# Minibinder design against an SRPBCC family protein

Target, an SRPBCC family protein from Chloroflexota: MSGPLVLKPQSVEIDAPRELVFQMLTSFRRGRIAGDDSESSRLVSEHGNTKIVEFRTKAGPFTYTTLEEVMLFPPEKIAFRHLKGPLHFSEEEFTFEETADGQTFMTHSGSFIWNTFPFFGWFGGVIYTRPMYHRVIRKHLAVVKDAAEARAARSHVFRRQQ

Starting binder: DDGDMYPELIGVDYDPDEKTLTADVNVYDANGNVATFTTKIDYSGDDIIIETEYDGDTDTVVLNEDASDEEREAAREFIEKAIKYLEENQ

Predicted structure:
């Protein structure tokens, strides 16, 4: 088998506390982040900080279903390992750093193994899967930023009214 | 359907002076949904630069010294095979 194809790390700065961002991303019971029409989730099982989650992800005209092991390291990291789906043995993570101003610097990184035989091992991974994966991640990070900032703004308003 | 994808090479060309390979590829799912990609691979230097365009977005990956030897070698082998194919069918 070829070694894994590495995803280009992508980052976003979020004007929201790290704990809020982390909590929003790990609430798999709701199924979808507000405003995100490209990804939904369903909690299948959990044991402590390890969860089994089914994701549905829209990538261009395609929809993928994946089953993933999600391991939580609050508040600084979420790790994903693909158990079932088109990207067998893919491993990804989100990391969260708190900035000096109390904001969040969120980074996605990961790798995948493109294991489609007989024709499209490396070629399929490089020409199609990695670019599409990068696009999906970029859009997802933008949605997370927007949703977290909106939630943080609502929480600040409530505190001022009290 | 469980996510089978079917690529179709629409066109491929290369420039031996610029040392670039360009490919147009359709990718289909089992339901007939399609995505079209244009890929350019620049192999003129030690690093391999791969640019892929989809739906107005461009993604660039550079296979430099930090990339695995396996990925760099696979890229070189693919380029060699593609050029050989083009030379035999032109």
């Amino acid at each position: 088998m070829s070694g894994p194809l590495v995803l280009k790390p992508q980052s976003v700065e979020i004007d929201a506390p790290r704990e809020l961002v982390f909590q929003m991303l790990t609430s798999f019971r709701r199924g979808r982040i507000a405003g995100d029409d490209s990804e939904s989730s369903r909690l299948v099982s959990e044991h402590g900080n390890t969860k089994i989650v089914e994701f549905r992800t829209k990538a261009g005209p395609f929809t993928y279903t994946t089953l993933e092991e999600v391991m939580l390291f609050p508040p600084e990291k979420i790790a994903f390992r693909h158990l079932k789906g088109p990207l067998h043995f893919s491993e990804e993570e989100f990391t969260f750093e708190e900035t000096a101003d109390g904001q969040t610097f969120m980074t996605h990184s990961g790798s995948f193994i493109w294991n489609t035989f007989p024709f499209f091992g490396w070629f399929g991974g490089v020409i199609y899967t990695r670019p599409m994966y990068h696009r999906v991640i970029r859009k997802h990070l933008a949605v997370v930023k927007d949703a977290a900032e909106a939630r943080a703004a609502r929480s600040h308003v409530f505190r001022r009214q009290q | 359907d469980d996510g089978d994808m079917y690529p179709e090479l629409i066109g491929v060309d290369y420039d031996p002076d610029e040392k670039t390979l360009t490919a147009d590829v359709n990718v289909y799912d089992a339901n007939g949904n399609v995505a079209t990609f244009t890929t350019k691979i620049d192999y003129s230097g030690d690093d391999i630069i791969i640019e892929t365009e989809y739906d107005g977005d461009t993604d660039t990956v550079v296979l430099n010294e930090d990339a695995s030897d396996e990925e760099r070698e696979a890229a070189r082998e693919f380029i060699e095979k593609a050029i050989k194919y083009l030379e035999e069918n032109q």

All structures and binding effects described here are computed predictions, not measurements.

## Trial 1: F37Y+F78W

The F37Y+F78W variant's predicted affinity for the target decreases. In binder strand 3, Phe37 lies against the target's Tyr128 and Met132, whereas tyrosine keeps only Tyr128. On the binder's helix, Trp78 retains the phenylalanine's contacts with target Trp122 and Phe123 and adds a hydrogen bond to the Phe119 backbone. The new hydroxyl at 37 may suit its nonpolar surroundings poorly, though either substitution could be responsible. The starting design remains the incumbent.

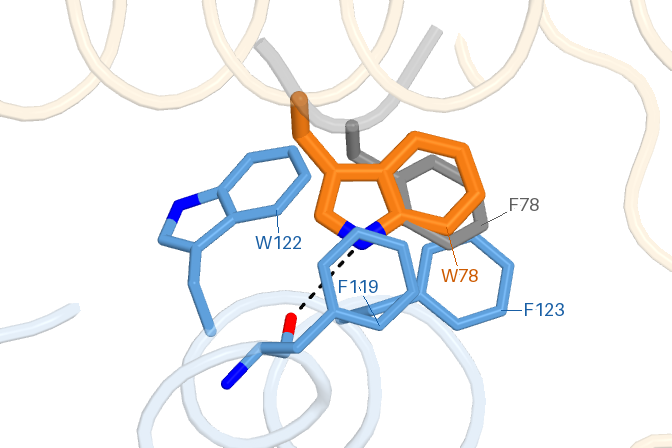
F78W beside target Phe119, Trp122 and Phe123, with the old side chain gray, the new one orange and target residues blue. Throughout, dashed lines are the polar contacts of just the one model drawn; the text goes by what most predictions agree on, which may be fewer bonds.

## Trial 2: D29E+D59P

With D29E+D59P, the binder is predicted to hold the target far less firmly. Binder Asp29 touches target Phe62, while Asp59, in strand 5, forms a salt bridge with target Lys8 and a hydrogen bond with His134. The variant cannot be placed reliably, so its contacts are unknown. Proline removes both a charge and a backbone NH, plausibly disrupting these interactions and the strand itself. The incumbent stays.

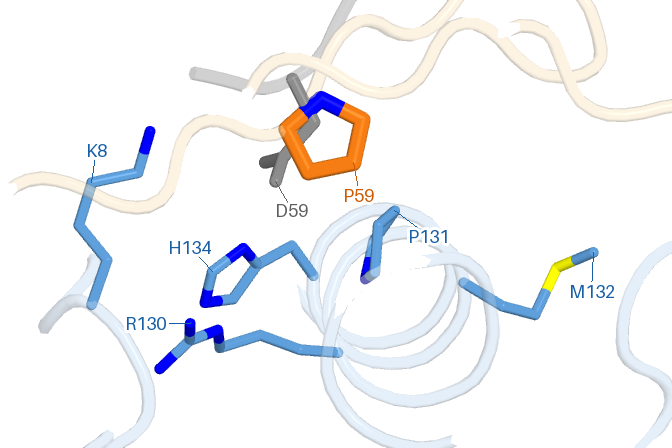
D59P laid onto the earlier pose, near target Lys8, Pro131 and His134.

## Trial 3: M5F+Y54R

As for M5F+Y54R, the binder ends up binding much worse in the model. Its loop residue Met5 originally meets target Phe62 and Tyr128, and Tyr54 in strand 4 covers target Gly60, Met132 and Arg135. No dependable arrangement emerges for the variant. Arginine at 54 could be repelled by Arg135, or a rigid ring at 5 could fit less well than flexible methionine. Neither is kept.

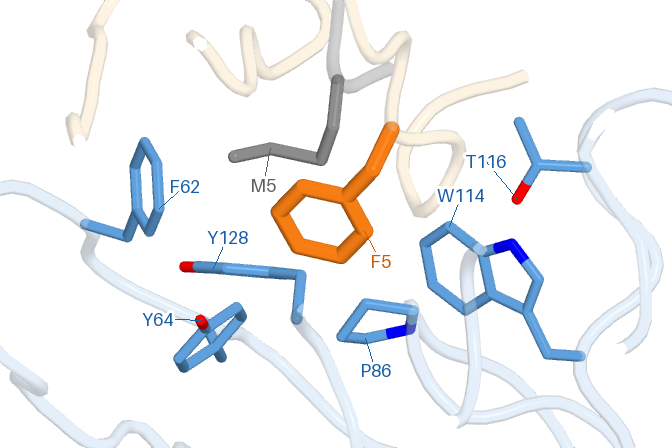
M5F with target residues including Phe62, Tyr64 and Tyr128.

## Trial 4: V27A+Y54F

The V27A+Y54F variant of the binder loses predicted affinity. In strand 2, shortening Val27 to alanine preserves contact with target Tyr128 but gives up Phe62. Without its hydroxyl, binder residue 54 still meets target Met132 and Arg135 but no longer reaches Gly60. Both substitutions trim atoms from neighboring parts of the interface, so looser packing is a likely explanation. The incumbent is unchanged.

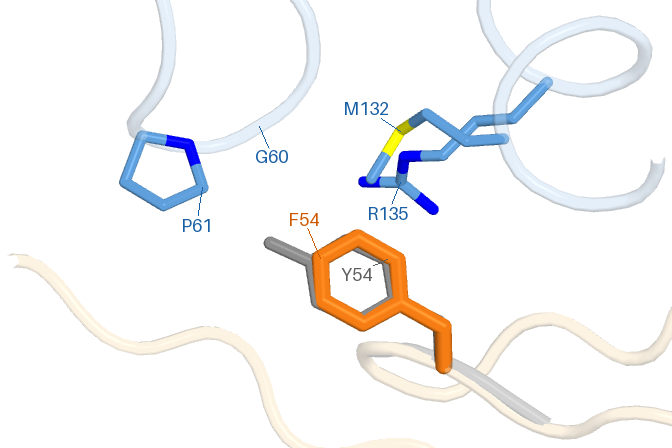
Y54F near target Gly60, Met132 and Arg135.

## Trial 5: P7R+A35N

In the P7R+A35N variant, the modelled interaction with the target is greatly weakened. Binder Pro7, in strand 1, rests against the target's loop residues Phe119 and Phe120, and Ala35, in strand 3, sits against target Pro61 and Phe62. The variant's position is too uncertain to assign contacts. Both substitutions put larger, polar groups against nonpolar rings, where shedding water is probably costly. Both are dropped.

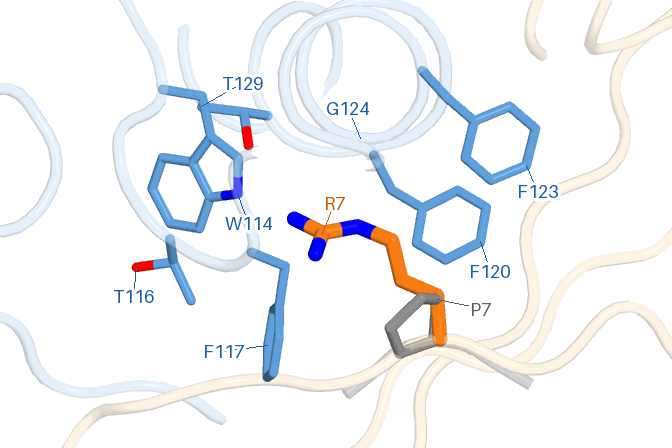
P7R among target residues including Phe117, Phe120 and Phe123.

## Trial 6: F37L+E70N

The F37L+E70N variant's predicted affinity is roughly maintained. Binder Leu37 keeps both target partners, Tyr128 and Met132, suggesting that this site needs nonpolar bulk more than a ring. On the binder's helix, Glu70 hydrogen-bonds to the target's Gly3 backbone, while the shorter asparagine finds no lasting partner. Binder Pro7 also loses target Phe119, and binder Ile50 loses target Trp122, so these contacts seem dispensable. The incumbent stays.

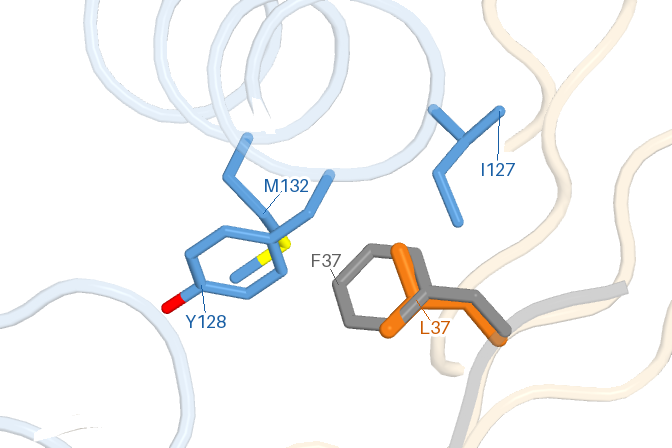
F37L beside target Ile127, Tyr128 and Met132.

## Trial 7: M5H+P7V

With M5H+P7V, the binder is expected to hold the target about as firmly. Binder His5 keeps target Phe62 and trades Tyr128 for Tyr64, with which it forms a hydrogen bond. Binder Val7 leaves the proline's partners, target Phe119 and Phe120, and only grazes Phe123. Gains and losses may cancel, or this end of the binder may simply be tolerant. The pair is not carried forward.

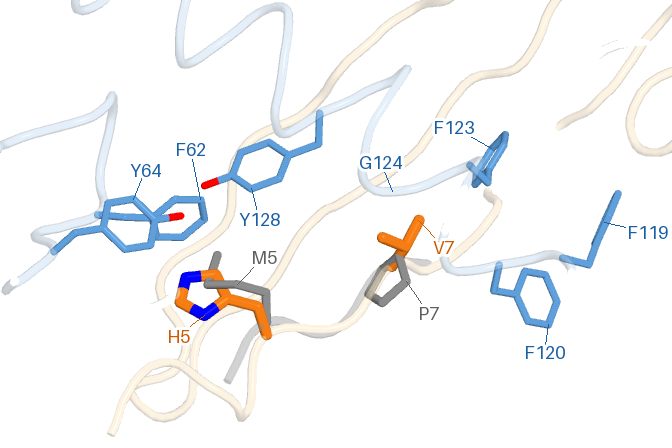
M5H+P7V with target Phe62, Tyr64, Phe119, Phe120, Phe123 and Tyr128.

## Trial 8: Y54W+A74L

As for Y54W+A74L, the binder ends up with worse predicted binding. Its Trp54 meets the same target residues as tyrosine did: Gly60, Met132 and Arg135. On the binder's helix, Leu74 retains alanine's contact with target Trp122 and also reaches Met1. Binder Ile50 loses Trp122, but that is tolerated in trial 6. The contacts do not explain the decline, although crowding is possible. The incumbent remains.

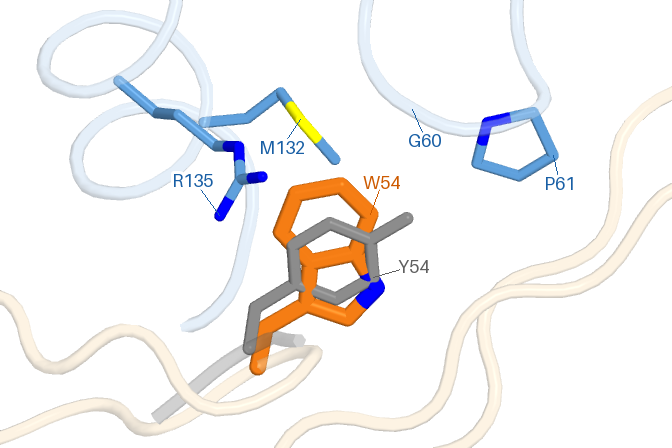
Y54W near target Gly60, Met132 and Arg135.

## Trial 9: V27I+N33L

The V27I+N33L variant of the binder loses much of its predicted affinity. Binder Val27 and Asn33, in strands 2 and 3, both touch target Phe62, and Val27 also meets Tyr128. The variant yields no trustworthy complex. Extra hydrophobicity might seem to suit these rings, but isoleucine may crowd them, or asparagine may help shape the turn between the strands. Neither substitution is adopted.

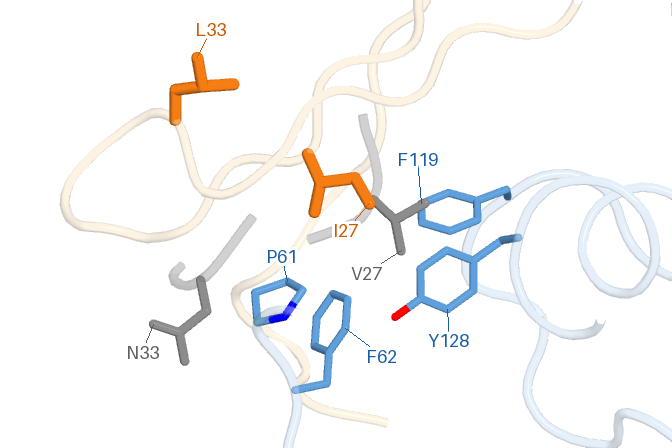
V27I+N33L around target Pro61, Phe62 and Tyr128.

## Trial 10: N33L+D57Y

In the N33L+D57Y variant, the predicted interaction is severely weakened, and the binder's placement is again unresolved. Leucine replaces binder Asn33 beside target Phe62, while tyrosine removes the charge through which binder Asp57, in strand 5, pairs with target Arg135 and Arg138. Losing those salt bridges could matter, but N33L also appears in trial 9 and might account for both results. The incumbent stays.

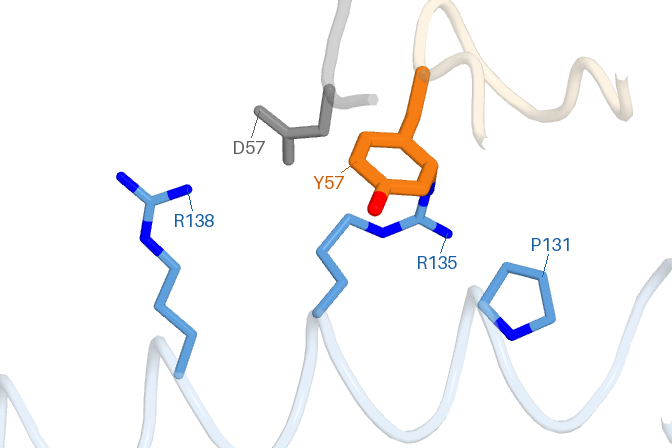
D57Y near target Pro131, Arg135 and Arg138.

## Trial 11: D55Y+E70Q

The D55Y+E70Q variant's computed affinity decreases. Asp55, in a binder loop, forms a salt bridge with target Arg135, whereas tyrosine there makes no persistent contact. Binder Gln70 preserves glutamate's hydrogen bond to the target's Gly3 backbone. The missing acid beside Arg135 is therefore the likelier cause, though it is not tested alone. The starting design is still the incumbent.

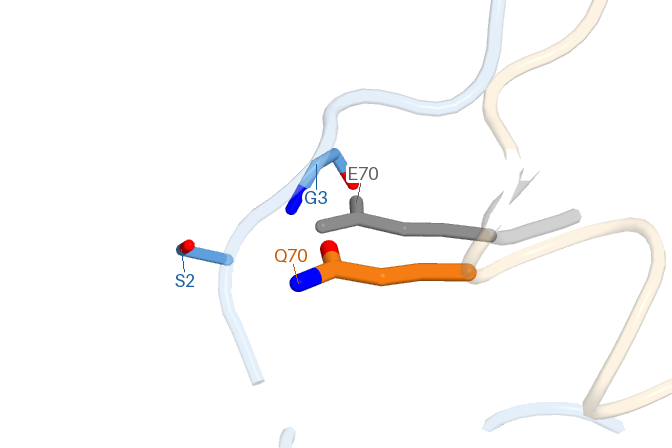
E70Q beside target Ser2 and Gly3.

## Trial 12: I50T+E71Q

With I50T+E71Q, the binder is predicted to hold the target far more firmly. In strand 4, Ile50 lies against target Trp122 and Val126, while the smaller threonine meets Phe123. On the binder's helix, Glu71 touches target Leu5 and forms a salt bridge with Arg130. Glutamine instead hydrogen-bonds to the target's Ser2 backbone and contacts Trp122.

The binder also shifts. Its Met5 and Pro7 gain target Phe117, Pro7 exchanges Phe119 for Pro118, and its Asp59 loses the salt bridge to target Lys8. Less bulk at 50 and a neutral side chain at 71 may let the target's aromatic stretch settle better, but their contributions cannot be separated. This variant becomes the incumbent.

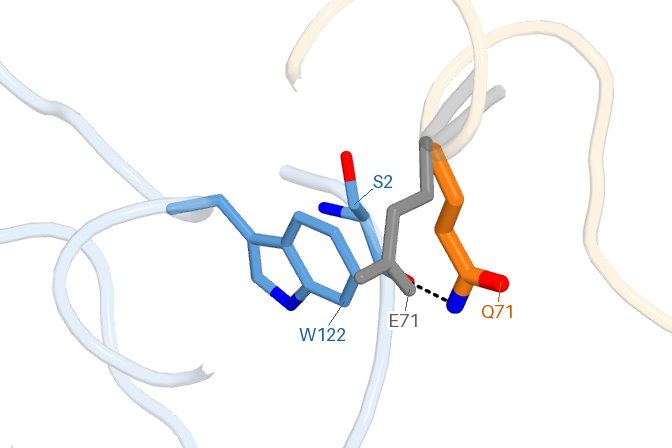
E71Q with target Ser2 and Trp122, the old binder laid onto the new pose.

## Trial 13: N33P+A75L

As for N33P+A75L, the binder ends up binding far worse in the model, with no credible placement. In the incumbent, Asn33 touches target Phe62, and Ala75 on the helix now faces target Phe123. Leucine may not fit beside that ring, and proline may distort the start of strand 3. Every replacement of Asn33 accompanies a large loss, though always with a second substitution. Both changes are discarded.

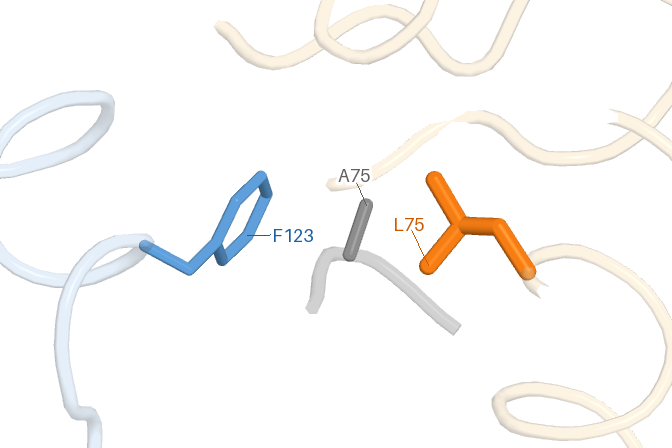
A75L laid onto the earlier pose, beside target Phe123.

## Trial 14: A35D+E70Q

The A35D+E70Q variant of the binder loses predicted affinity sharply. Its Asp35 gives up alanine's contacts with target Pro61 and Phe62 and forms a salt bridge with Arg135. Binder residue 70 only brushes the target's N-terminus before and after. The binder moves, and its Met5, Pro7 and Leu9 lose target Phe117, Pro118 and Phe120, respectively. As with asparagine in trial 5, a polar group at 35 probably disturbs nonpolar packing. The incumbent stays.

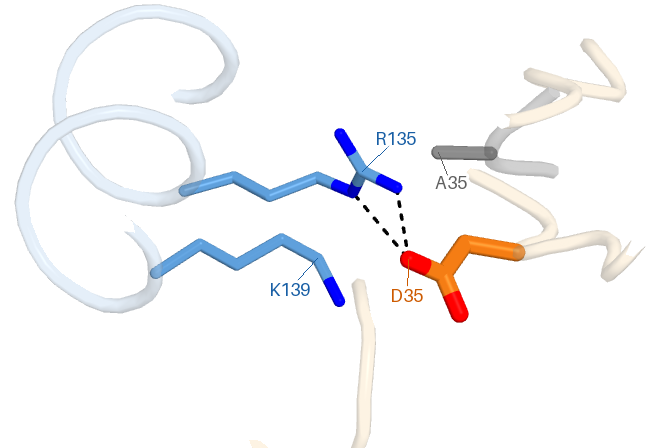
A35D with target Arg135 and Lys139, the old binder laid onto the new pose.

## Trial 15: T50V+V61Y

In the T50V+V61Y variant, the predicted interaction is strengthened. Binder Val50, similar in shape to threonine but nonpolar, keeps target Phe123 and adds Val126. In strand 5, Tyr61 retains valine's contacts with target Val126 and Arg130 and extends to Leu5. Both plausibly improve nonpolar coverage around Val126, so neither gets sole credit. This variant becomes the incumbent.

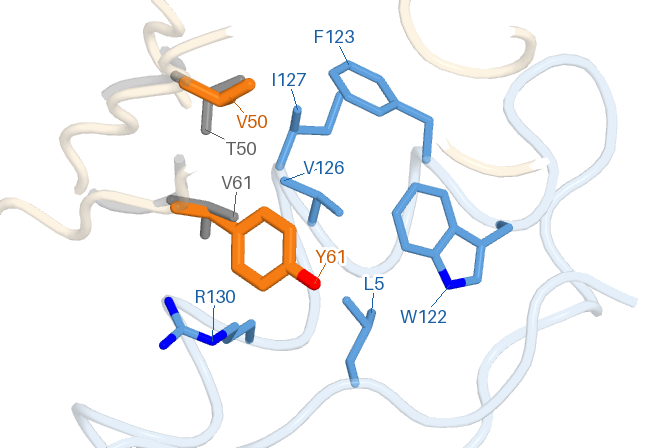
T50V+V61Y with target Leu5, Trp122, Phe123, Val126, Ile127 and Arg130.

## Final design

The best design carries I50V+V61Y+E71Q. It has a confidently modelled interface and is predicted to bind far better than the start.

Final sequence: DDGDMYPELIGVDYDPDEKTLTADVNVYDANGNVATFTTKIDYSGDDIIVETEYDGDTDTYVLNEDASDEQREAAREFIEKAIKYLEENQ

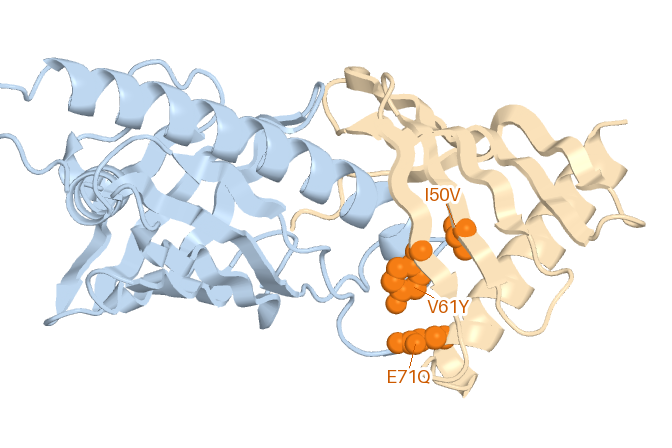
The final complex, with the target pale blue, the binder pale orange and side chains that differ from the start as orange spheres.

## What the target wants from a binder

The predictions favor closely fitted nonpolar cover for the target's stretch from Phe117 to Met132. Binder Met5, Pro7 and Leu9 meet its loop, while Phe37, Val50 and Phe78 meet its helical part. Leucine appears acceptable at 37. The preferred combination is valine at 50, tyrosine at 61 and neutral glutamine at 71.

Around target Phe62, the predictions favor keeping binder Val27, Asn33 and Ala35. At the basic end of the site, they favor Tyr54 against target Met132 and Arg135, with acids at binder 55, 57 and 59 facing target Arg130, Arg135 and Arg138.

Since all substitutions come in pairs, the warnings are inferences. Avoid polar groups at 35, prolines introduced into strands, extra bulk at 74 or 75, and replacement of Tyr54 or the nearby acids. A new salt bridge or hydrogen bond does not guarantee better predicted binding, especially when it displaces nonpolar packing.